# Nanobody substitutions at an edge of the UPF0235 protein Desaf_3000

Target, UPF0235 protein Desaf_3000 from Desulfovibrionaceae: MKRSSATSAASALPGCVISIEPGVWRLNIWVQPGANRNEPVGLYQDCCKIKLSAPPVDNKANKALVVYIAGLLGLRKNQVLLENGLTSRRKSLLIHSATEPKWSAVMMD

Starting nanobody: QVQLQESGGGLVQAGGSLRLSCAASGSISEPALMTWYRQAPGKQREWVATMFITGGIYYASSVEGRFTLSRDNAKNTVYLQMNSLKPEDTAVYYCNLRQQLGVYWGQGTQVTVSS

In silico complex, binder last:
Amino acid sequence: MKRSSATSAASALPGCVISIEPGVWRLNIWVQPGANRNEPVGLYQDCCKIKLSAPPVDNKANKALVVYIAGLLGLRKNQVLLENGLTSRRKSLLIHSATEPKWSAVMMD
Amino acid sequence: QVQLQESGGGLVQAGGSLRLSCAASGSISEPALMTWYRQAPGKQREWVATMFITGGIYYASSVEGRFTLSRDNAKNTVYLQMNSLKPEDTAVYYCNLRQQLGVYWGQGTQVTVSS
């Protein structure tokens, strides 16, 4: 018996996540630096807003974001790539994974 | 700054094989993502295969089982081994590198599969 999974491709993606190609997604982030701790705070425009505690130097904040997002999604650091936004609060990350990540982990509950 | 150079394209009969190379010059920082795309005349660019340099490899369903993506560990070179070629594989093949704050494209290499 054949099974079709045509409806499994239906997008239930949050507004901050775009499917690029199989196994690869783009996650748009708005960073609020200087927080007491790292935490997601929900959608802000077309971005997931993330508070970061990292110091205000761009390289340290970017590294902290990548590590934090990878941890939230249960991924290794090498599965997360900062595509855009080295000096901007608005950042784009490429996420690669064999299975779709649980995006609720980067959203406010 | 990174420059990409594809090579290995050519004319081949259906059922044949070709091996494409994408050589990167300049600095590559990890994480990085190497992707092959192809574009036939009059058609939109189509995703073929992607490698995270230190991670997984993914293929389009139209090429899975026939194409194999690999890397020379000592070199900044990614290979696309293309077996059991079909006329529908005829296209210009482009390699693409995405790394932290850099997206780079090669100029493309022509693959022509005759029946």
């Amino acid at each position: 018996m054949k099974r079709s999974s045509a409806t499994s491709a239906a997008s239930a993606l949050p507004g901050c996540v775009i499917s690029i190609e199989p196994g690869v997604w783009r996650l748009n982030i708005w960073v609020q630096p200087g927080a007491n701790r790292n935490e997601p705070v929900g959608l802000y425009q077309d971005c997931c807003k993330i508070k970061l505690s990292a110091p205000p130097v761009d390289n340290k904040a970017n590294k902290a974001l990548v590590v934090y997002i990878a941890g939230l999604l249960g991924l290794r650091k090498n599965q997360v790539l900062l595509e855009n936004g080295l000096t901007s609060r608005r950042k784009s990350l490429l996420i690669h994974s064999a299975t779709e990540p649980k995006w609720s982990a980067v959203m406010m509950d | 700054q990174v420059q990409l150079q594809e090579s290995g394209g050519g004319l081949v009969q259906a059922g044949g094989s070709l091996r494409l190379s994408c050589a990167a010059s300049g600095s590559i920082s990890e994480p990085a993502l190497m992707t092959w795309y192809r574009q036939a005349p009059g058609k939109q660019r189509e995703w073929v295969a992607t490698m995270f340099i230190t991670g997984g490899i993914y293929y389009a369903s139209s090429v899975e089982g026939r194409f194999t993506l690999s890397r020379d560990n000592a070199k900044n070179t990614v290979y696309l081994q293309m077996n059991s070629l079909k006329p529908e594989d005829t296209a210009v093949y482009y390699c693409n590198l995405r790394q932290q704050l850099g997206v780079y494209w090669g100029q493309g290499t022509q693959v022509t599969v005759s029946s």

Residues are numbered sequentially along each chain, not by an antibody scheme. The site comprised the target's strand residues around E21, V80 to N84, L94 and H96, with helical N78 and Q79 and nearby loops. Initially, the binder's Y37, W47 and T50 hydrogen-bonded to target E21, while P31 in CDR1, F52 in CDR2, and R98, Q100 and L101 in CDR3 packed against the site.

No binder was made or tested; all structures and binding effects are predictions. Each trial modified the incumbent, the best design so far, and was compared with it.

## Trial 1: T50N

T50N, in CDR2, left the design about level by the score. Asparagine kept threonine's hydrogen bond to target E21 and added one to target H96. The binder shifted, gaining some packing but losing that of its W47 against target E21. These changes may have cancelled, and the starting design remained the incumbent.

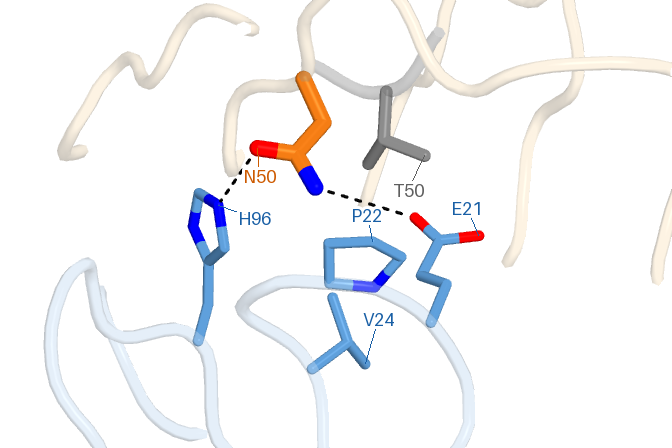
T50N near target E21, P22, V24 and H96, with the old side chain gray, the new one orange and target residues blue. Throughout, dashed lines are the polar contacts of just the one model drawn; some don't hold up in repeat predictions, and the text doesn't count them.

## Trial 2: T35I/Y58R/L101F

T35I/Y58R/L101F was disfavored by the calculation and dropped. T35 in CDR1 and Y58 in CDR2 had only grazed the target, while L101 in CDR3 had packed against target L86. The variant could not be placed reliably, and no single substitution could be blamed.

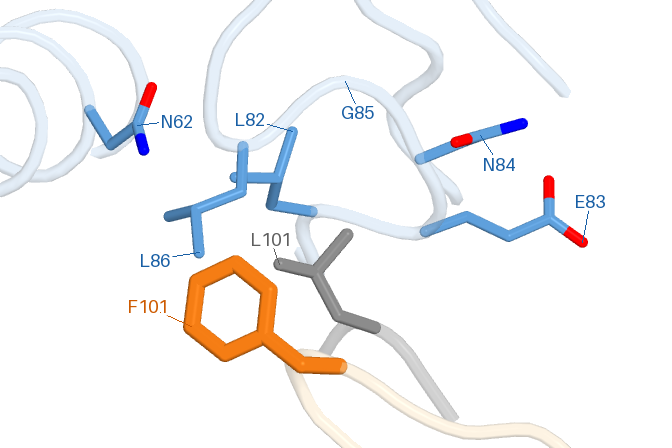
L101F laid onto the earlier pose, near target N62 and L82 to L86.

## Trial 3: L33I/F52L

L33I/F52L was more likely to bind, by the model, and became the incumbent. In CDR1, L33 had scarcely reached target L81, whereas I33 packed against target V24, L81, L94 and H96. In CDR2, the smaller L52 kept target H96 but gave up Q79. Isoleucine's branching plausibly suited this largely hydrophobic patch, although neither substitution was tried alone.

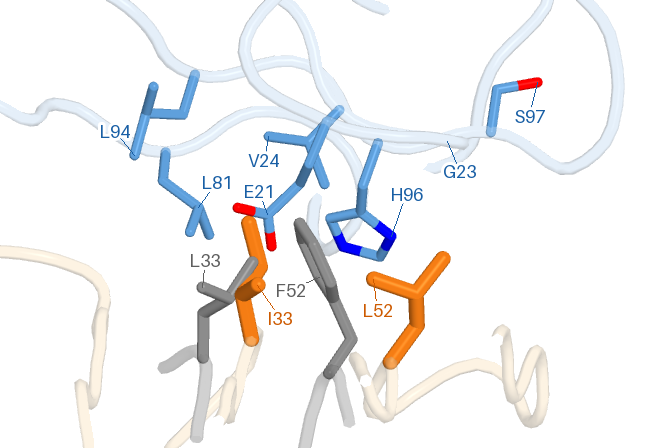
L33I/F52L near target V24, L81, L94 and H96.

## Trial 4: T35S/T50I/I53L

By the score, T35S/T50I/I53L was far inferior, and it was discarded without a dependable pose. The incumbent's T35 and T50 both hydrogen-bonded to target E21, while I53 in CDR2 made little contact. Isoleucine at 50 cannot donate a side-chain hydrogen bond and may have left the carboxylate short of a partner, though the other substitutions could also have contributed.

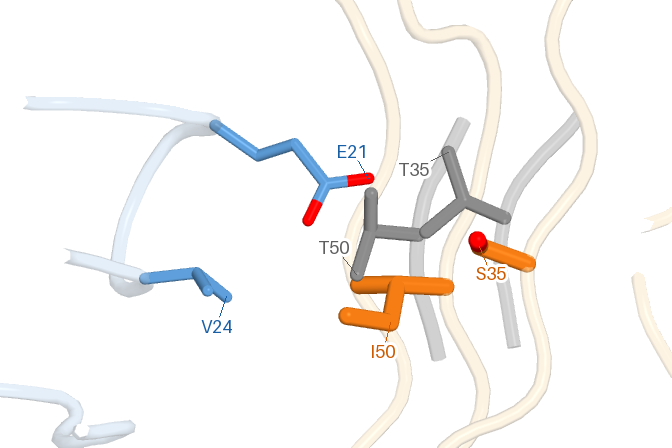
T50I and T35S near target E21 and V24.

## Trial 5: L52F/G56T/L101F

The calculation strongly disfavored L52F/G56T/L101F, so the incumbent stood. The binder's L52 had packed on target H96 and its L101 on target L82; G56 in CDR2 had no consistent contact. All three side chains grew, but with no reliable pose, the cause remained unclear.

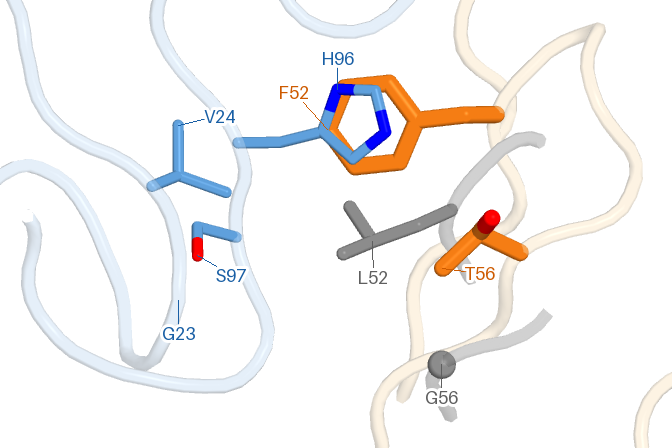
L52F and G56T near target G23, V24, H96 and S97.

## Trial 6: T54S/R98S/Q100V

T54S/R98S/Q100V was much less likely to bind, by the model, and was rejected with its placement uncertain. In the incumbent, T54 in CDR2 packed on target H96, Q100 shared a backbone hydrogen bond with target L82, and R98 formed a salt bridge with target E21 while packing on L94. Serine could replace neither arginine's charge nor its reach, a plausible but unisolated cause.

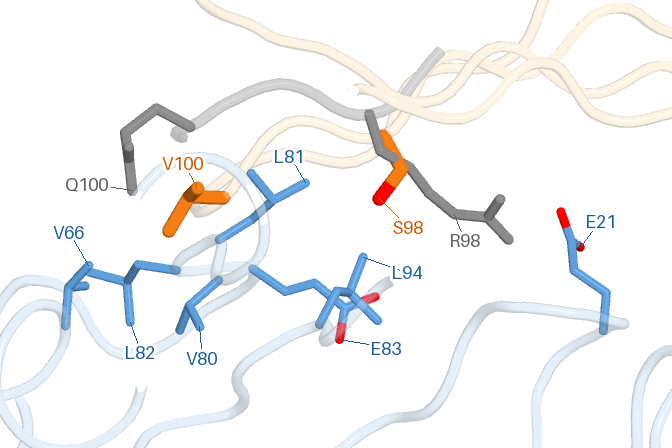
Q100V and R98S laid onto the earlier pose, near target E21, L81, L82 and L94.

## Trial 7: I53G

With I53G, the calculation showed no clear preference, and the incumbent stayed. Isoleucine had only brushed target N78 and H96, so removing it cost little direct contact. The binder's P31 gained packing on target N78 and L81, perhaps offsetting losses that included Q100's backbone bond to target L82.

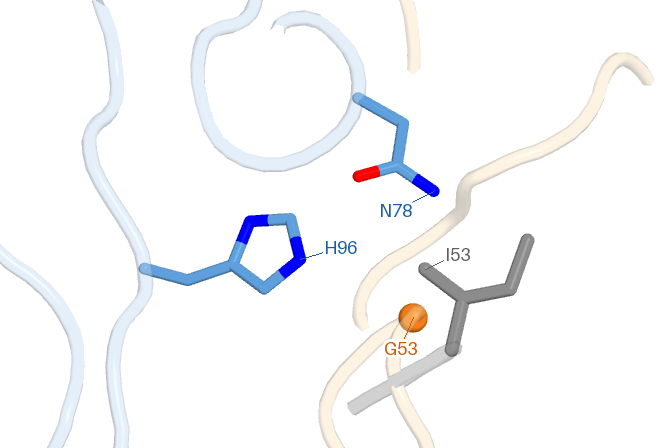
I53G near target N78 and H96.

## Trial 8: G102R

G102R, in CDR3, proved far inferior by the score and was dropped. Glycine had lain just within reach of target L82, and the variant had no trustworthy pose. Arginine may have been too bulky, or the loop may have needed glycine's backbone freedom.

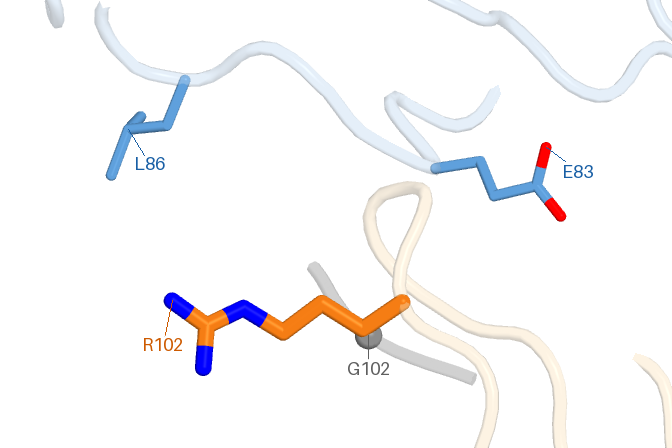
G102R laid onto the earlier pose, near target E83 and L86.

## Trial 9: T54I

T54I was heavily disfavored by the calculation and set aside. Threonine had packed against target H96; with isoleucine, the binder could not be positioned with confidence. A larger hydrophobic group may have fitted poorly beside the target's polar N78, Q79 and H96.

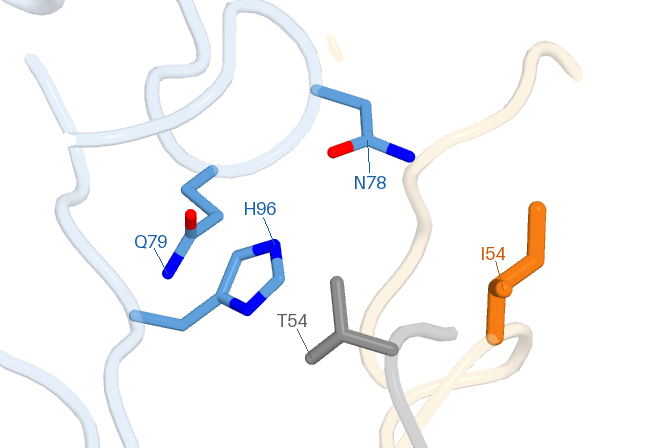
T54I laid onto the earlier pose, near target N78, Q79 and H96.

## Trial 10: L101F

L101F made binding more likely, by the model, and was carried forward. Phenylalanine kept leucine's packing on target L82 and also reached target N62 and K63, while the binder's Q100 gained a hydrogen bond to the backbone of target V80. The broad ring probably covered more of this surface. Its success alone suggested that its companions had caused the setbacks in trials 2 and 5.

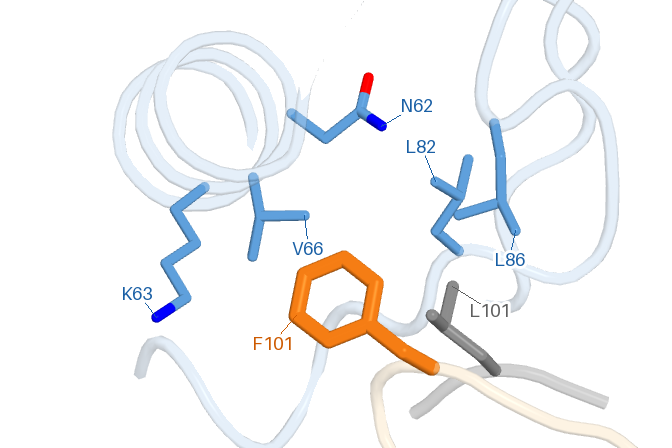
L101F near target N62, K63, V66, L82 and L86.

## Trial 11: Q100D

Q100D was inferior by the score and was not kept. Glutamine had hydrogen-bonded to the backbone of target K77, V80 and L82 and packed on L81. Aspartate bonded only to the L82 backbone. Shorter and unable to donate side-chain hydrogen bonds, it apparently could not take over glutamine's role in this pose.

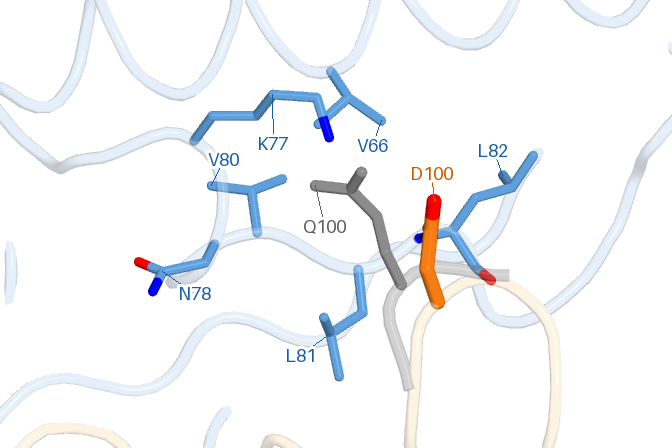
Q100D near target K77, V80, L81 and L82.

## Trial 12: Y58L

The calculation came down strongly against Y58L, leaving the incumbent in place. The binder's tyrosine had rested on target P22 and G23, and the variant had no reliable pose. Aromatic rings pack well against proline and glycine, so this arrangement may have depended on that support.

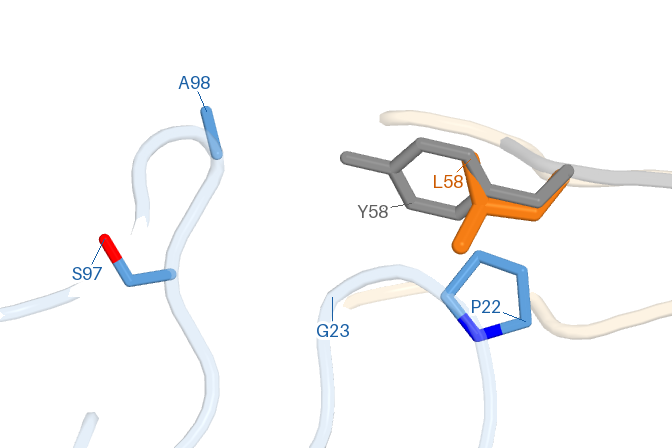
Y58L laid onto the earlier pose, near target P22, G23, S97 and A98.

## Trial 13: T50N

This time T50N was far less likely to bind, by the model, and was rejected. Asparagine retained the hydrogen bond and packing with target E21 but, unlike in trial 1, did not bond to target H96. The binder's I53 gained packing on that histidine as T54 lost it, Y58 left target G23, and Q100 lost its backbone bond to target L82. The cost seemed to lie in these indirect losses.

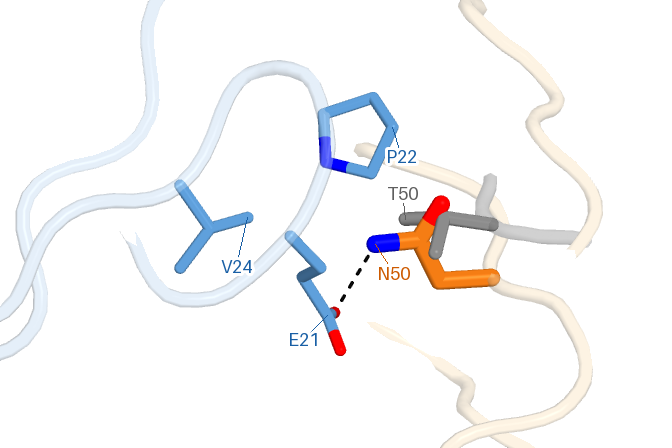
T50N near target E21, P22 and V24.

## Trial 14: I53G/G56T/Q100D

I53G/G56T/Q100D was disfavored by the calculation and discarded. Positions 53 and 56 made little or no contact before or after, but D100 merely skimmed target V80 to L82, without glutamine's hydrogen bonds. The binder's A32 and T54 also lost packing, while F101 gained target L86. The direction matched that of Q100D alone.

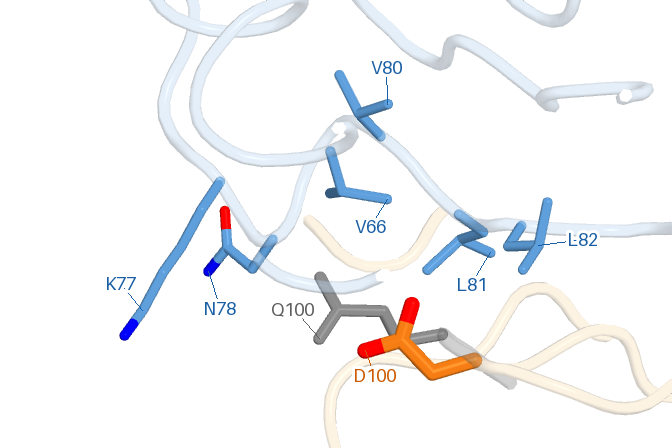
Q100D near target K77, N78, V80, L81 and L82.

## Trial 15: G56T/Q100D

G56T/Q100D came out far inferior by the score, and the incumbent held. D100 packed on target L81 and bonded to the L82 backbone, but A32 lost target L81 and T54 lost target Q79 and H96. T56 made no steady contact, yet the pair fared worse than Q100D alone, suggesting an effect on CDR2's shape. The contacts did not explain why adding I53G in trial 14 had softened the loss.

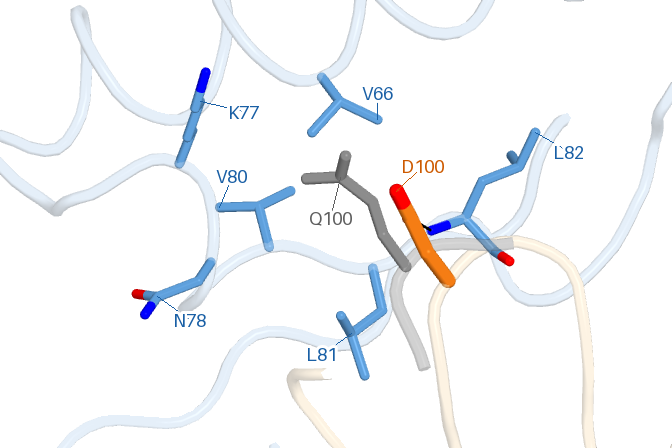
Q100D near target V66, K77, V80, L81 and L82.

## Trial 16: I53G

On this incumbent, I53G was strongly disfavored by the calculation and dropped. Position 53 again touched little, but the binder's T50, T54 and Y58 lost packing on target E21, H96 and G23, respectively. Isoleucine may have steadied CDR2 here, though trials 7 and 14 showed that its value depended on the surrounding sequence.

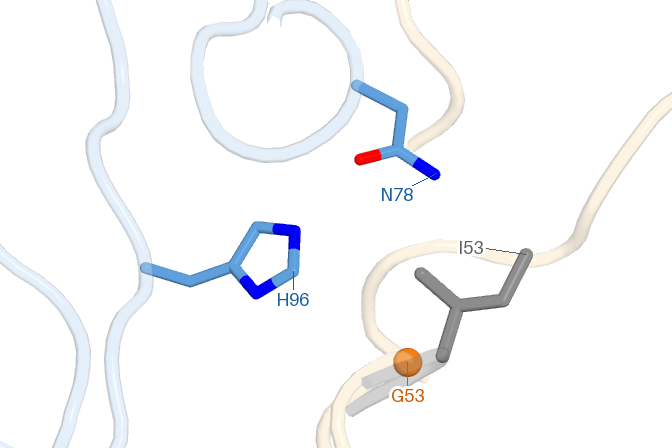
I53G beside target N78 and H96.

## Trial 17: T54N

By the model, T54N was much less likely to bind, so it was not retained. Threonine had packed on target Q79 and H96, whereas asparagine only brushed target N78. The binder's T50 and Y58 lost packing too. Since both asparagine and isoleucine had fared poorly, shape probably mattered more here than polarity alone.

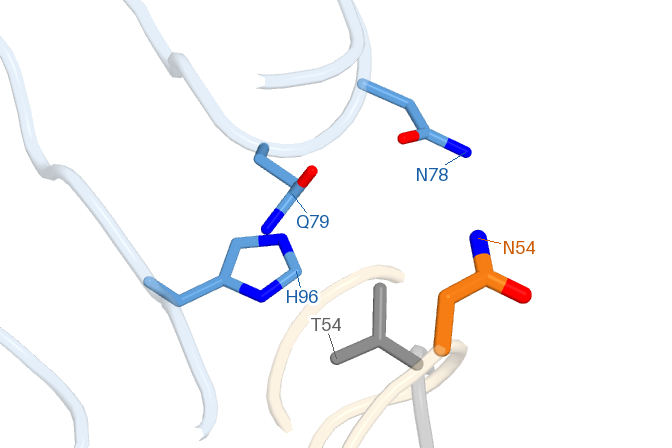
T54N near target N78, Q79 and H96.

## Trial 18: T50N/Y58L/Q100D

T50N/Y58L/Q100D was far superior by the score and became the incumbent, although each substitution alone had been disfavored on the same background. The binder shifted. N50 kept its hydrogen bond to target E21 and added bonds to H96 and the backbone of P22. L58 packed on target A98 in place of P22 and G23. D100 gave up glutamine's bonds to target K77 and V80 but packed on L82 and bonded to its backbone.

The binder's P31 and L52 gained packing on target N78, while A32, L52 and T54 shed other contacts. Together, the substitutions apparently supported a pose that none had secured alone, so the credit belonged to the combination.

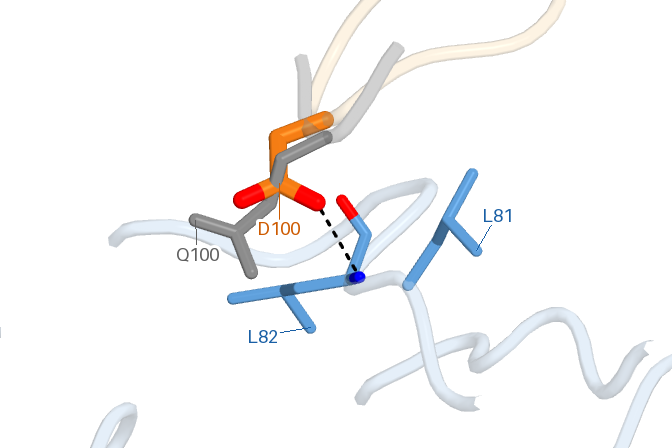
Q100D near target L81 and L82, with the old binder laid onto the new pose.

## Trial 19: T54P

The calculation favored T54P, and it was kept. In the shifted pose, threonine had hydrogen-bonded to target N78; proline did so through its backbone, presumably the carbonyl. The binder's F101 lost a backbone bond to target E83, so added contacts did not explain the gain. Proline's compact ring may have held CDR2 in a suitable shape.

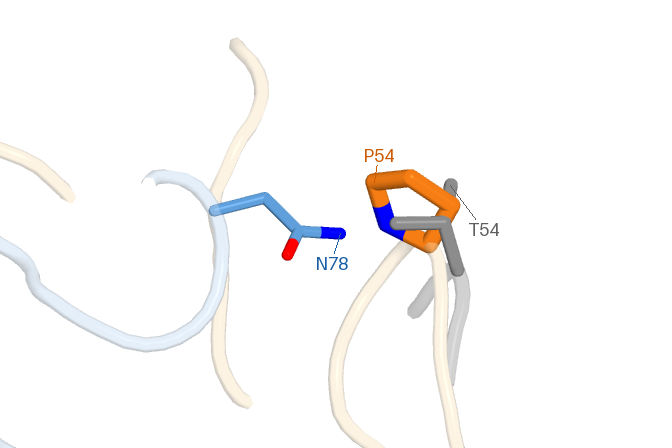
T54P near target N78.

## What the predictions favor at this site

The best design carried L33I/T50N/F52L/T54P/Y58L/Q100D/L101F. It had a confidently modelled interface and was far more likely to bind than the start, by the model.

Final nanobody: QVQLQESGGGLVQAGGSLRLSCAASGSISEPAIMTWYRQAPGKQREWVANMLIPGGILYASSVEGRFTLSRDNAKNTVYLQMNSLKPEDTAVYYCNLRQDFGVYWGQGTQVTVSS

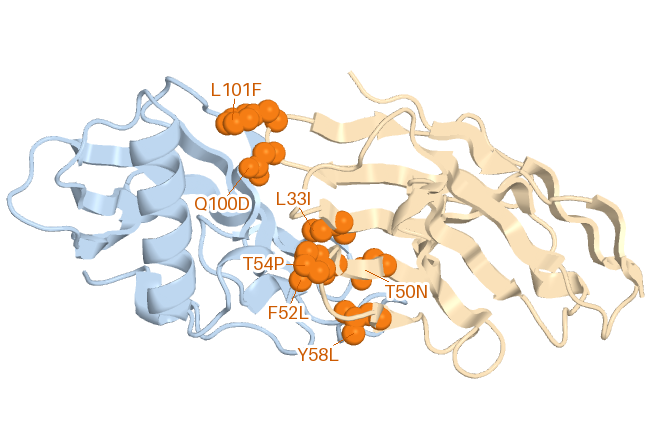
The final complex, with the target pale blue, the binder pale orange and side chains that differ from the start as orange spheres.

The predictions favored surrounding target E21 with hydrogen-bond donors and a positive charge, supplied by the binder's T35, Y37, N50 and R98, with W47 packed alongside. The patch of target V24, L81, L94 and H96 suited aliphatic packing, shared among the binder's P31, I33, L52 and the stem of R98. Along the target's L82 strand, the preferred CDR3 offered backbone hydrogen bonding and an aromatic ring: D100 and F101 both bonded to target L82, and F101 covered L82, E83, N84 and L86. Beside target N78, proline suited binder position 54 in the final pose.

The calculations argued against arginine at binder position 102, isoleucine or asparagine at 54 and, less directly, threonine at 56 or the removal of E21's polar partners. Lightly contacting residues such as I53 were not always dispensable. N50, L58 and D100 were favored only as a set, so the predictions support introducing them together and avoiding any one alone.